Student: A tryptophan sits in a strand at this site on FlhE, a protein from Halomonas cupida. How does a 69-residue minibinder fit around it?

Target: MKRTFLRLWMTGLLSAITLGSASQCLAAPGSWVANVPRLNVSSCQVDRQSAEMTAPSGQRGIIDSVSWQYRSPPGSRMTARLCLQDRCLRLDLARGTSRYFAGLPASGPFTFRFRLADGQQPVVVDSMSLIVNHR

Starting binder: DEILREIRRRYREMIRNMRNLYRQIMEQHREQKGSPDGRDITRWLLEQSRRRYRKNLREFRRYARRLLQ

Folding the sequences together gives this model.
Amino acid sequence: MKRTFLRLWMTGLLSAITLGSASQCLAAPGSWVANVPRLNVSSCQVDRQSAEMTAPSGQRGIIDSVSWQYRSPPGSRMTARLCLQDRCLRLDLARGTSRYFAGLPASGPFTFRFRLADGQQPVVVDSMSLIVNHR
Amino acid sequence: DEILREIRRRYREMIRNMRNLYRQIMEQHREQKGSPDGRDITRWLLEQSRRRYRKNLREFRRYARRLLQ
Repeated sequence: MKRTFLRLWMTGLLSAITLGSASQCLAAPGSWVANVPRLNVSSCQVDRQSAEMTAPSGQRGIIDSVSWQYRSPPGSRMTARLCLQDRCLRLDLARGTSRYFAGLPASGPFTFRFRLADGQQPVVVDSMSLIVNHR
Repeated sequence: DEILREIRRRYREMIRNMRNLYRQIMEQHREQKGSPDGRDITRWLLEQSRRRYRKNLREFRRYARRLLQ
């Protein structure tokens, strides 16, 4: 008579792998748009900052992407940035879209900031517009 | 049933949000009074809005399919 044996327990682990799964964030997506008055940019040492851009009352959400545009005279040499509070994205093109702010609260405030390159004459930046896409 | 009502509610909310964006863009356009720069900006903003709307529809269809499984 024999009897055998060995039951091996290898790890049953278990604890529910509850990680992660996303609860898909299921809020309906939305967007808001803002523009700000034109800006005289006259310094190569100090940023000139636009008026603040904030979401309309009642819009909340988490940023998915932003799209921006501004206009300056052809040939103008400036450093351009789009900032959410103190967190800034350098804008290499006068129009674009970025996910740089993804995951942050979508209410703002955003500002455009510009500084002249050395030797650049003062310029007027106008037509500054921002779309904030959120979830 | 309850799942279908939720899907319809979210669809309506998404459409309302896109209409609100369109309204905001057109308000800015009217303030620019037809200047050449204003028309170009409005065209670009509407193009961004349409791209976002198409993305939102694709994501909504995936969400709806998942709930109906």

Tutor: That is the target's W32. The binder's first helix runs along target residues A27 to N35, while its second crosses neighboring strands bearing D64, Q69, R95 and I131. All structures and effects here are model predictions, untested by experiment. We compare each mutant with the current lead, initially the starting binder.

Student: What does D40W+R66Y do in the second helix?

Tutor: It is expected to hurt badly. The binder's D40 forms a salt bridge with the target's R95. Tryptophan lies against target Q69, R71, R95 and S127 instead, and the binder moves. Position 66 makes no lasting contact either way, so the lost charge pair is the likelier cause, though it isn't isolated.

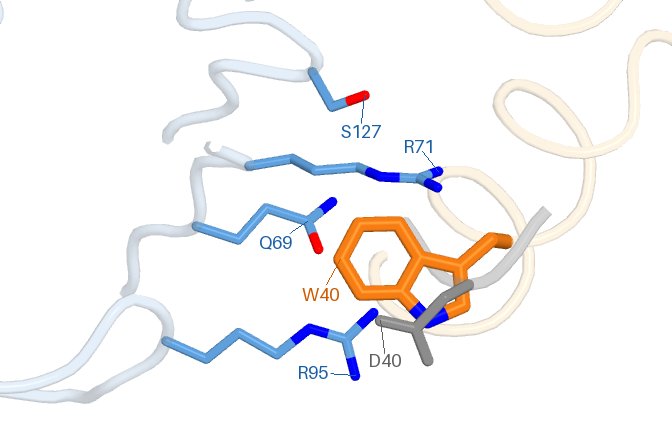
D40W near target Q69, R71, R95 and S127, with the old side chain gray, the new one orange and target residues blue. These views use one predicted model apiece and draw its polar contacts as dashes; the description keeps to bonds found in a majority of the models.

Student: And M14F+L45A, one replacement in each helix?

Tutor: Predicted affinity falls. Binder M14 rests on the target's P29, and L45 on its I131; both replacements only graze those partners. The binder resettles with new contacts through its W44 and Q48, but these apparently cannot make up for the looser nonpolar fit.

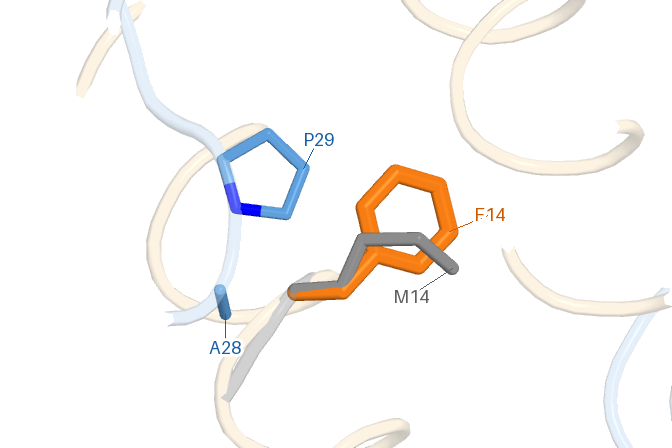
M14F beside target A28 and P29.

Student: What about Q28S in the first helix?

Tutor: The prediction is essentially unchanged, so the lead stays. Serine gives up glutamine's packing against target V33 and N35 but still hydrogen-bonds to N35 as the binder shifts. The longer side chain seems dispensable here.

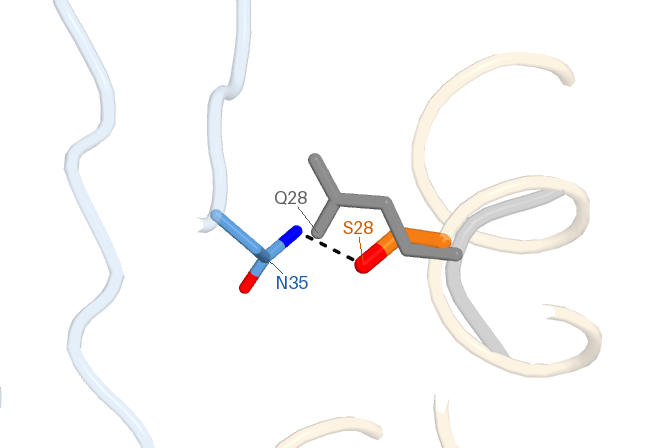
Q28S beside target N35.

Student: How does D40P fare?

Tutor: It is computed to be strongly unfavorable. Proline loses the salt bridge and merely brushes target R95, and the binder shifts. It also lacks the backbone NH used in helical hydrogen bonding, so distortion could add to the cost.

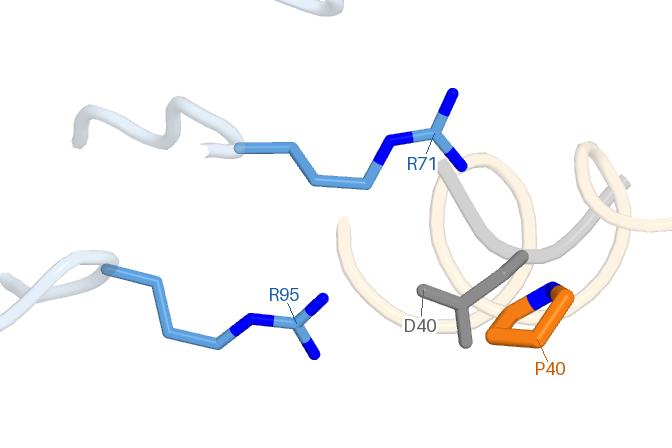
D40P near target R71 and R95.

Student: And D40G+K55R?

Tutor: That mutant is much less likely to bind, by the model. Glycine leaves target R95 without its partner. Arginine at binder position 55 keeps lysine's salt bridge to target D64, but sits near the target's positive R99 as well as R135. Either replacement may contribute, although every mutant so far that removes D40 does poorly.

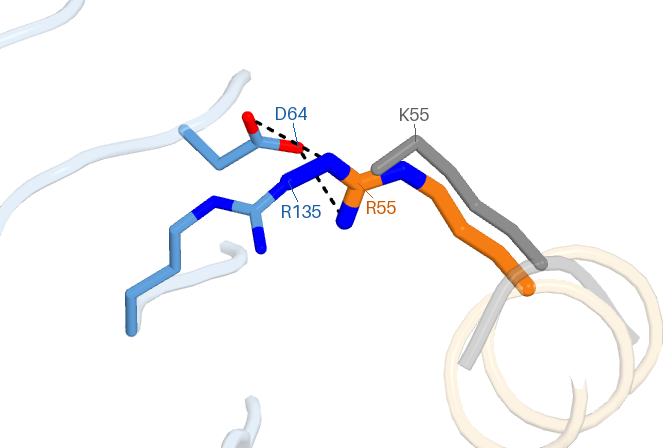
K55R near target D64 and R135.

Student: What happens with R52H+N56V, also in the second helix?

Tutor: Predicted affinity falls sharply. Binder R52 pairs with target D64 and lies against N133. Histidine keeps the N133 contact and hydrogen-bonds to the backbone of target G30 and H134, but the salt bridge goes and the binder moves. Valine touches target P29 just as asparagine does, so I suspect the lost charge more.

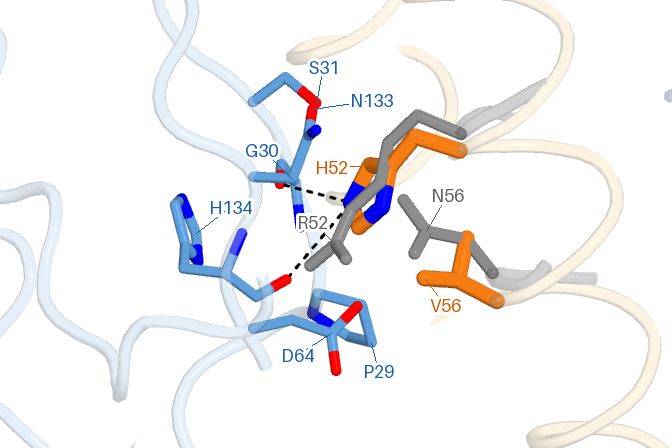
R52H+N56V among target P29, G30, S31, D64, N133 and H134.

Student: What does E59Q do?

Tutor: It is expected to hurt a great deal. Binder E59 forms a salt bridge with the target's R135, whereas glutamine holds on to nothing. The two side chains are nearly the same shape, which points to the negative charge as what matters.

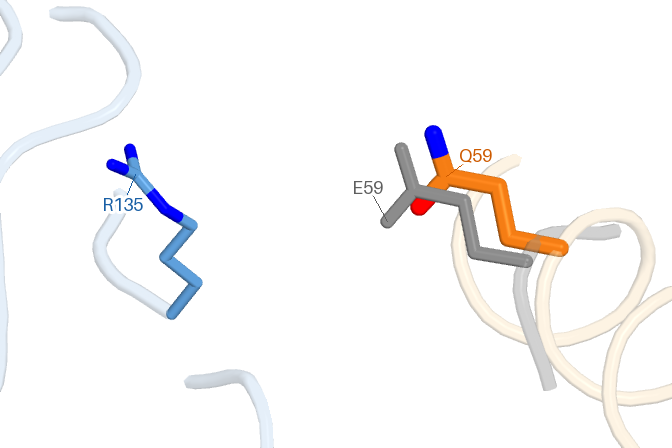
E59Q near target R135.

Student: And L21F, in the first helix?

Tutor: Predicted affinity rises, and this becomes the current lead. Leucine already touches target S31, W32 and V33. Phenylalanine keeps these and reaches target I131, which the binder's W44 now meets too. The broad ring probably fills out a nonpolar cluster between the helices and the target's strands.

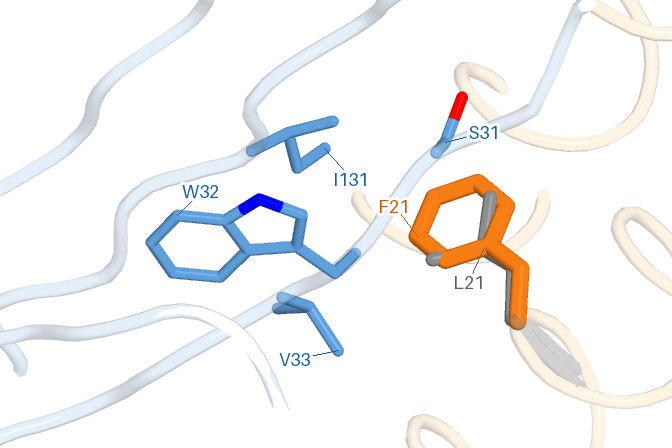
L21F against target S31, W32, V33 and I131.

Student: With F21 in place, what about D37N+R52K?

Tutor: The pair is computed to be very unfavorable. Asparagine at 37 still touches target R71, though without aspartate's charge. Lysine at 52 stays by target N133 but loses the bridge to D64, and the binder shifts. Positive charge alone may not suffice there without arginine's reach, but the two replacements aren't separated.

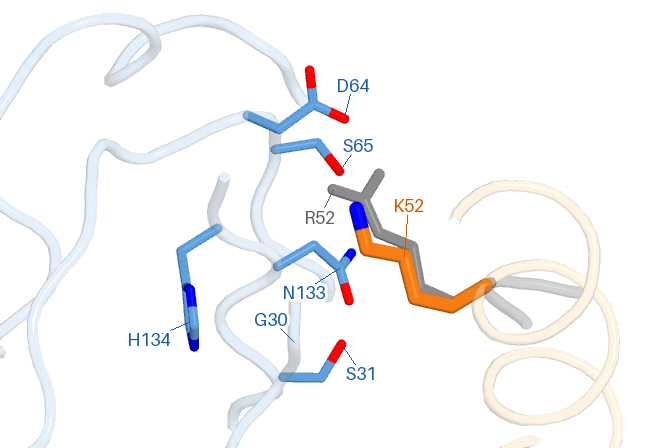
R52K among target G30, S31, D64, S65, N133 and H134.

Student: And L4I, near the binder's N-terminus?

Tutor: It is computed to be about neutral and isn't carried forward. Neither side chain makes a lasting contact with the target, so exchanging these similar residues has little to disturb.

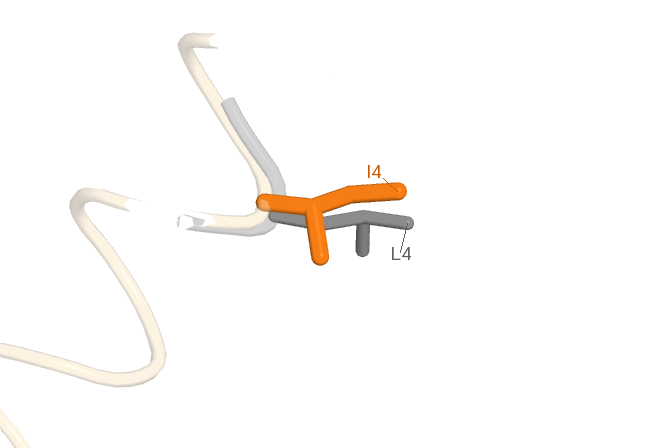
L4I, with no target residue close enough to be drawn.

Student: What comes of W44D in the second helix?

Tutor: Binding becomes far less likely, by the model. The binder's tryptophan spreads over target S67, W68, Q69, R95 and I131. Aspartate trades all that for a salt bridge to R95, while binder D40 loses its own bridge to that arginine and the binder moves. A relocated charge pair seems a poor substitute for a broad aromatic surface.

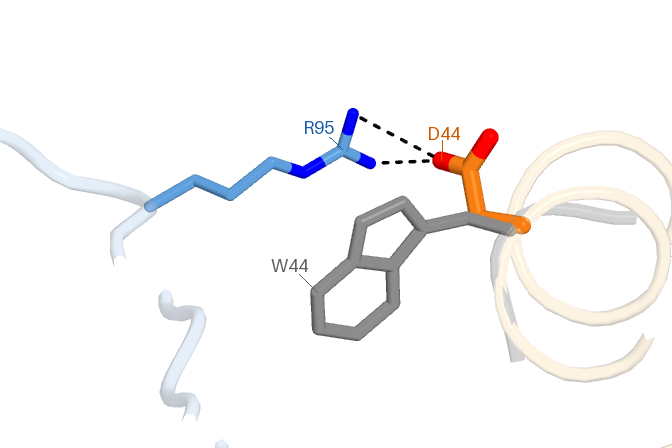
W44D near target R95.

Student: How about Q24M in the first helix?

Tutor: Predicted affinity drops steeply. Binder Q24 lies against target W32 and V33 and hydrogen-bonds to the V33 backbone. Methionine touches target V33, N35 and S129 but cannot supply that bond. The binder shifts and loses contacts with target L26 to A28, suggesting that glutamine helps hold the helix in register.

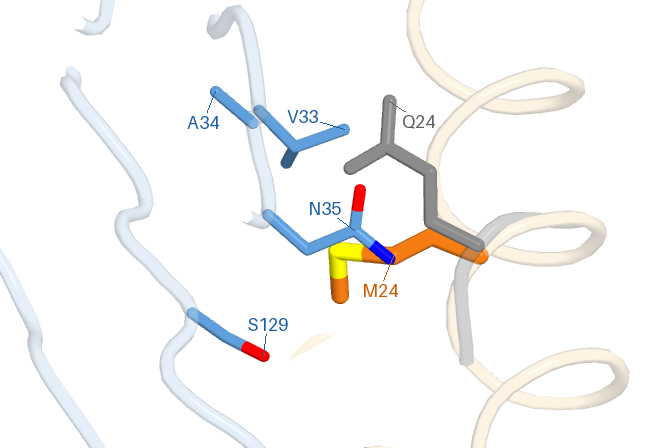
Q24M near target V33, A34, N35 and S129.

Student: And F21M?

Tutor: It is expected to hurt substantially. Methionine keeps target S31, V33 and I131 but loses W32, and the binder again slips from target L26 to A28. Leucine touches W32 without I131, and methionine the reverse. Of the three, only phenylalanine spans both, which may explain its advantage.

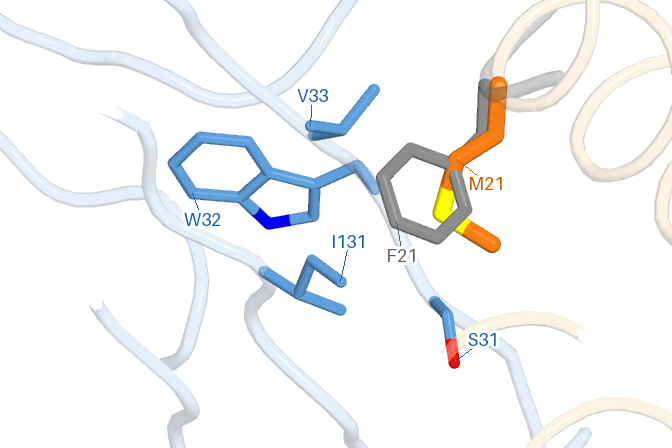
F21M beside target S31, W32, V33 and I131.

Student: What does R12K+K55A do?

Tutor: It is computed to be unfavorable. Binder position 12 has no persistent target partner with either residue, while alanine at 55 removes the salt bridge to target D64. That loss is the more plausible explanation.

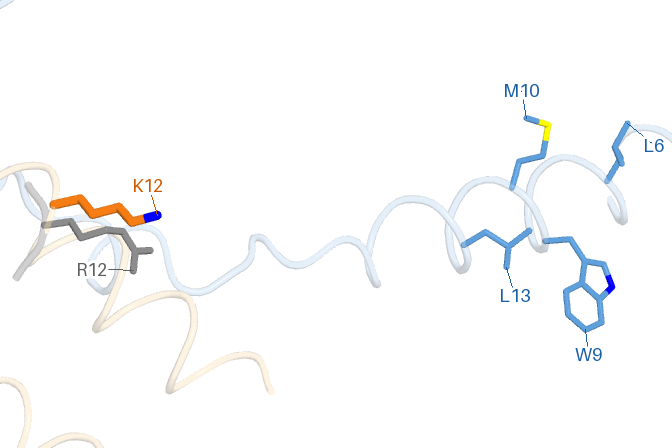
R12K with target L6, W9, M10 and L13.

Student: And N17D+I25L, both in the first helix?

Tutor: This mutant is far less likely to bind, by the model, which finds no reliable placement for it. In the lead, binder N17 hydrogen-bonds to the backbone of target A28 and P29, while I25 only skims V33. Aspartate cannot donate hydrogen bonds to backbone carbonyls as asparagine can. That could be the trouble, but without a trustworthy structure it remains a guess.

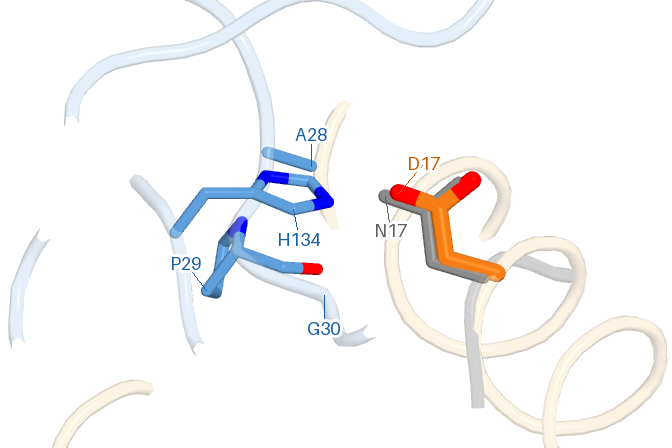
N17D, laid onto the lead's pose, near target A28, P29, G30 and H134.

Student: What about M14I+I41T?

Tutor: It is expected to help, and it becomes the current lead. Isoleucine at 14 keeps the contact with target P29. At 41, threonine exchanges isoleucine's contact with target S127 for a hydrogen bond to Q69, and binder L45 gains target V33. A small hydroxyl group plausibly suits those polar surroundings, though either replacement could be responsible.

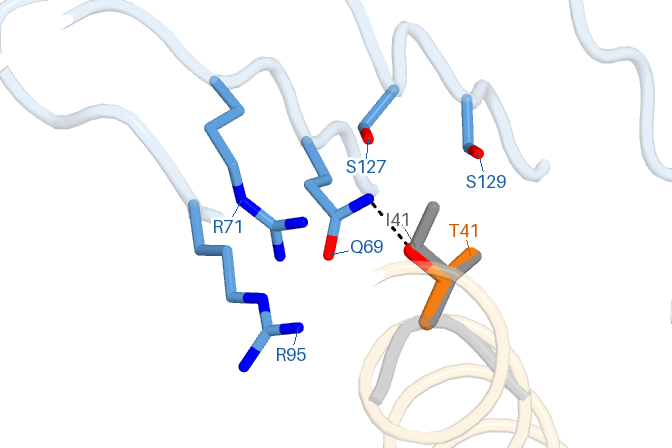
I41T among target Q69, R71, R95, S127 and S129.

Student: From there, how does R10L+E13F do in the first helix?

Tutor: Predicted affinity falls a long way. Binder R10 only skirts target L26 to P29, and E13 rests against A28. Both new residues touch A28, while binder Q24 loses target W32. These contacts don't really explain so large a drop.

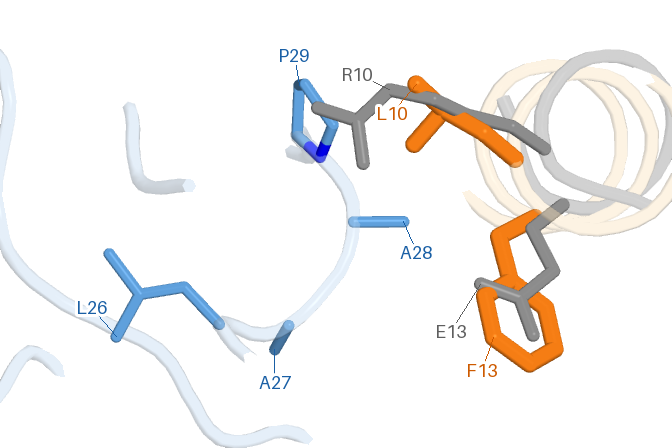
R10L+E13F beside target L26, A27, A28 and P29.

Student: And I14L+T41I?

Tutor: That is expected to hurt. Leucine makes only glancing contact with target P29, and restoring isoleucine at 41 trades the hydrogen bond to target Q69 for the old S127 contact. Binder L45 also loses target V33. Both positions change together again, so their shares remain unknown.

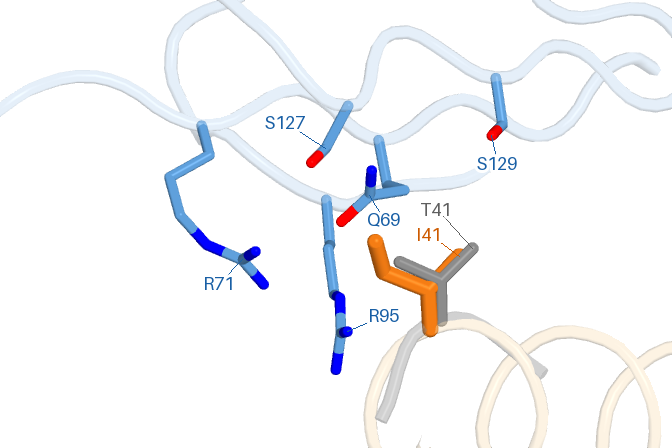
T41I among target Q69, R71, R95, S127 and S129.

Student: Which design comes out best overall?

Tutor: The one carrying M14I+L21F+I41T. It is much more likely to bind than the starting binder, by the model, and its interface is predicted with confidence.

Final binder: DEILREIRRRYREIIRNMRNFYRQIMEQHREQKGSPDGRDTTRWLLEQSRRRYRKNLREFRRYARRLLQ

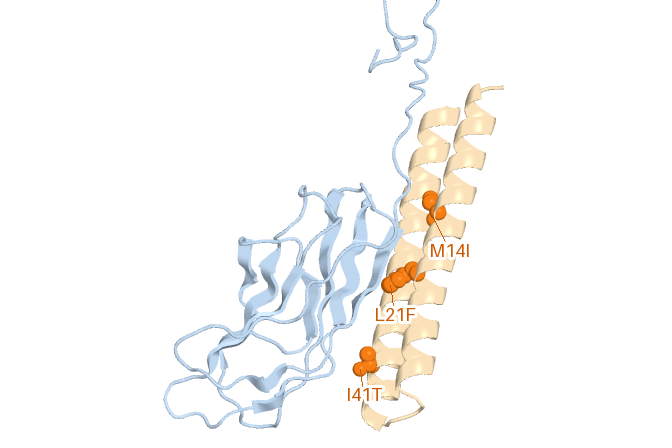
The final complex, with the target pale blue, the binder pale orange and side chains that differ from the start as orange spheres.

Student: So what does this target want from a binder?

Tutor: The predictions favor an aromatic center with well-placed polar groups around it. Binder F21 spans target W32, V33 and I131, and W44 covers the strand from S67 to Q69. Nonpolar side chains at binder positions 14 and 45 meet target P29 and I131.

For hydrogen bonds, they favor binder Q24, and probably N17, against the target's backbone. T41 facing target Q69 looks useful, though it only appears together with I14. Position 28 accepts glutamine or serine, each bonding to target N35.

For charge, they favor binder D40 opposite target R71 and R95, and E59 opposite R135. Binder R52 and K55 face target D64, although the evidence for them comes from paired replacements.

They argue against removing these charges, giving up either aromatic ring, or replacing a backbone-bonding amide with a nonpolar side chain. Extra bulk alone is not enough: the ring that is predicted to help extends an existing nonpolar patch while preserving its contacts.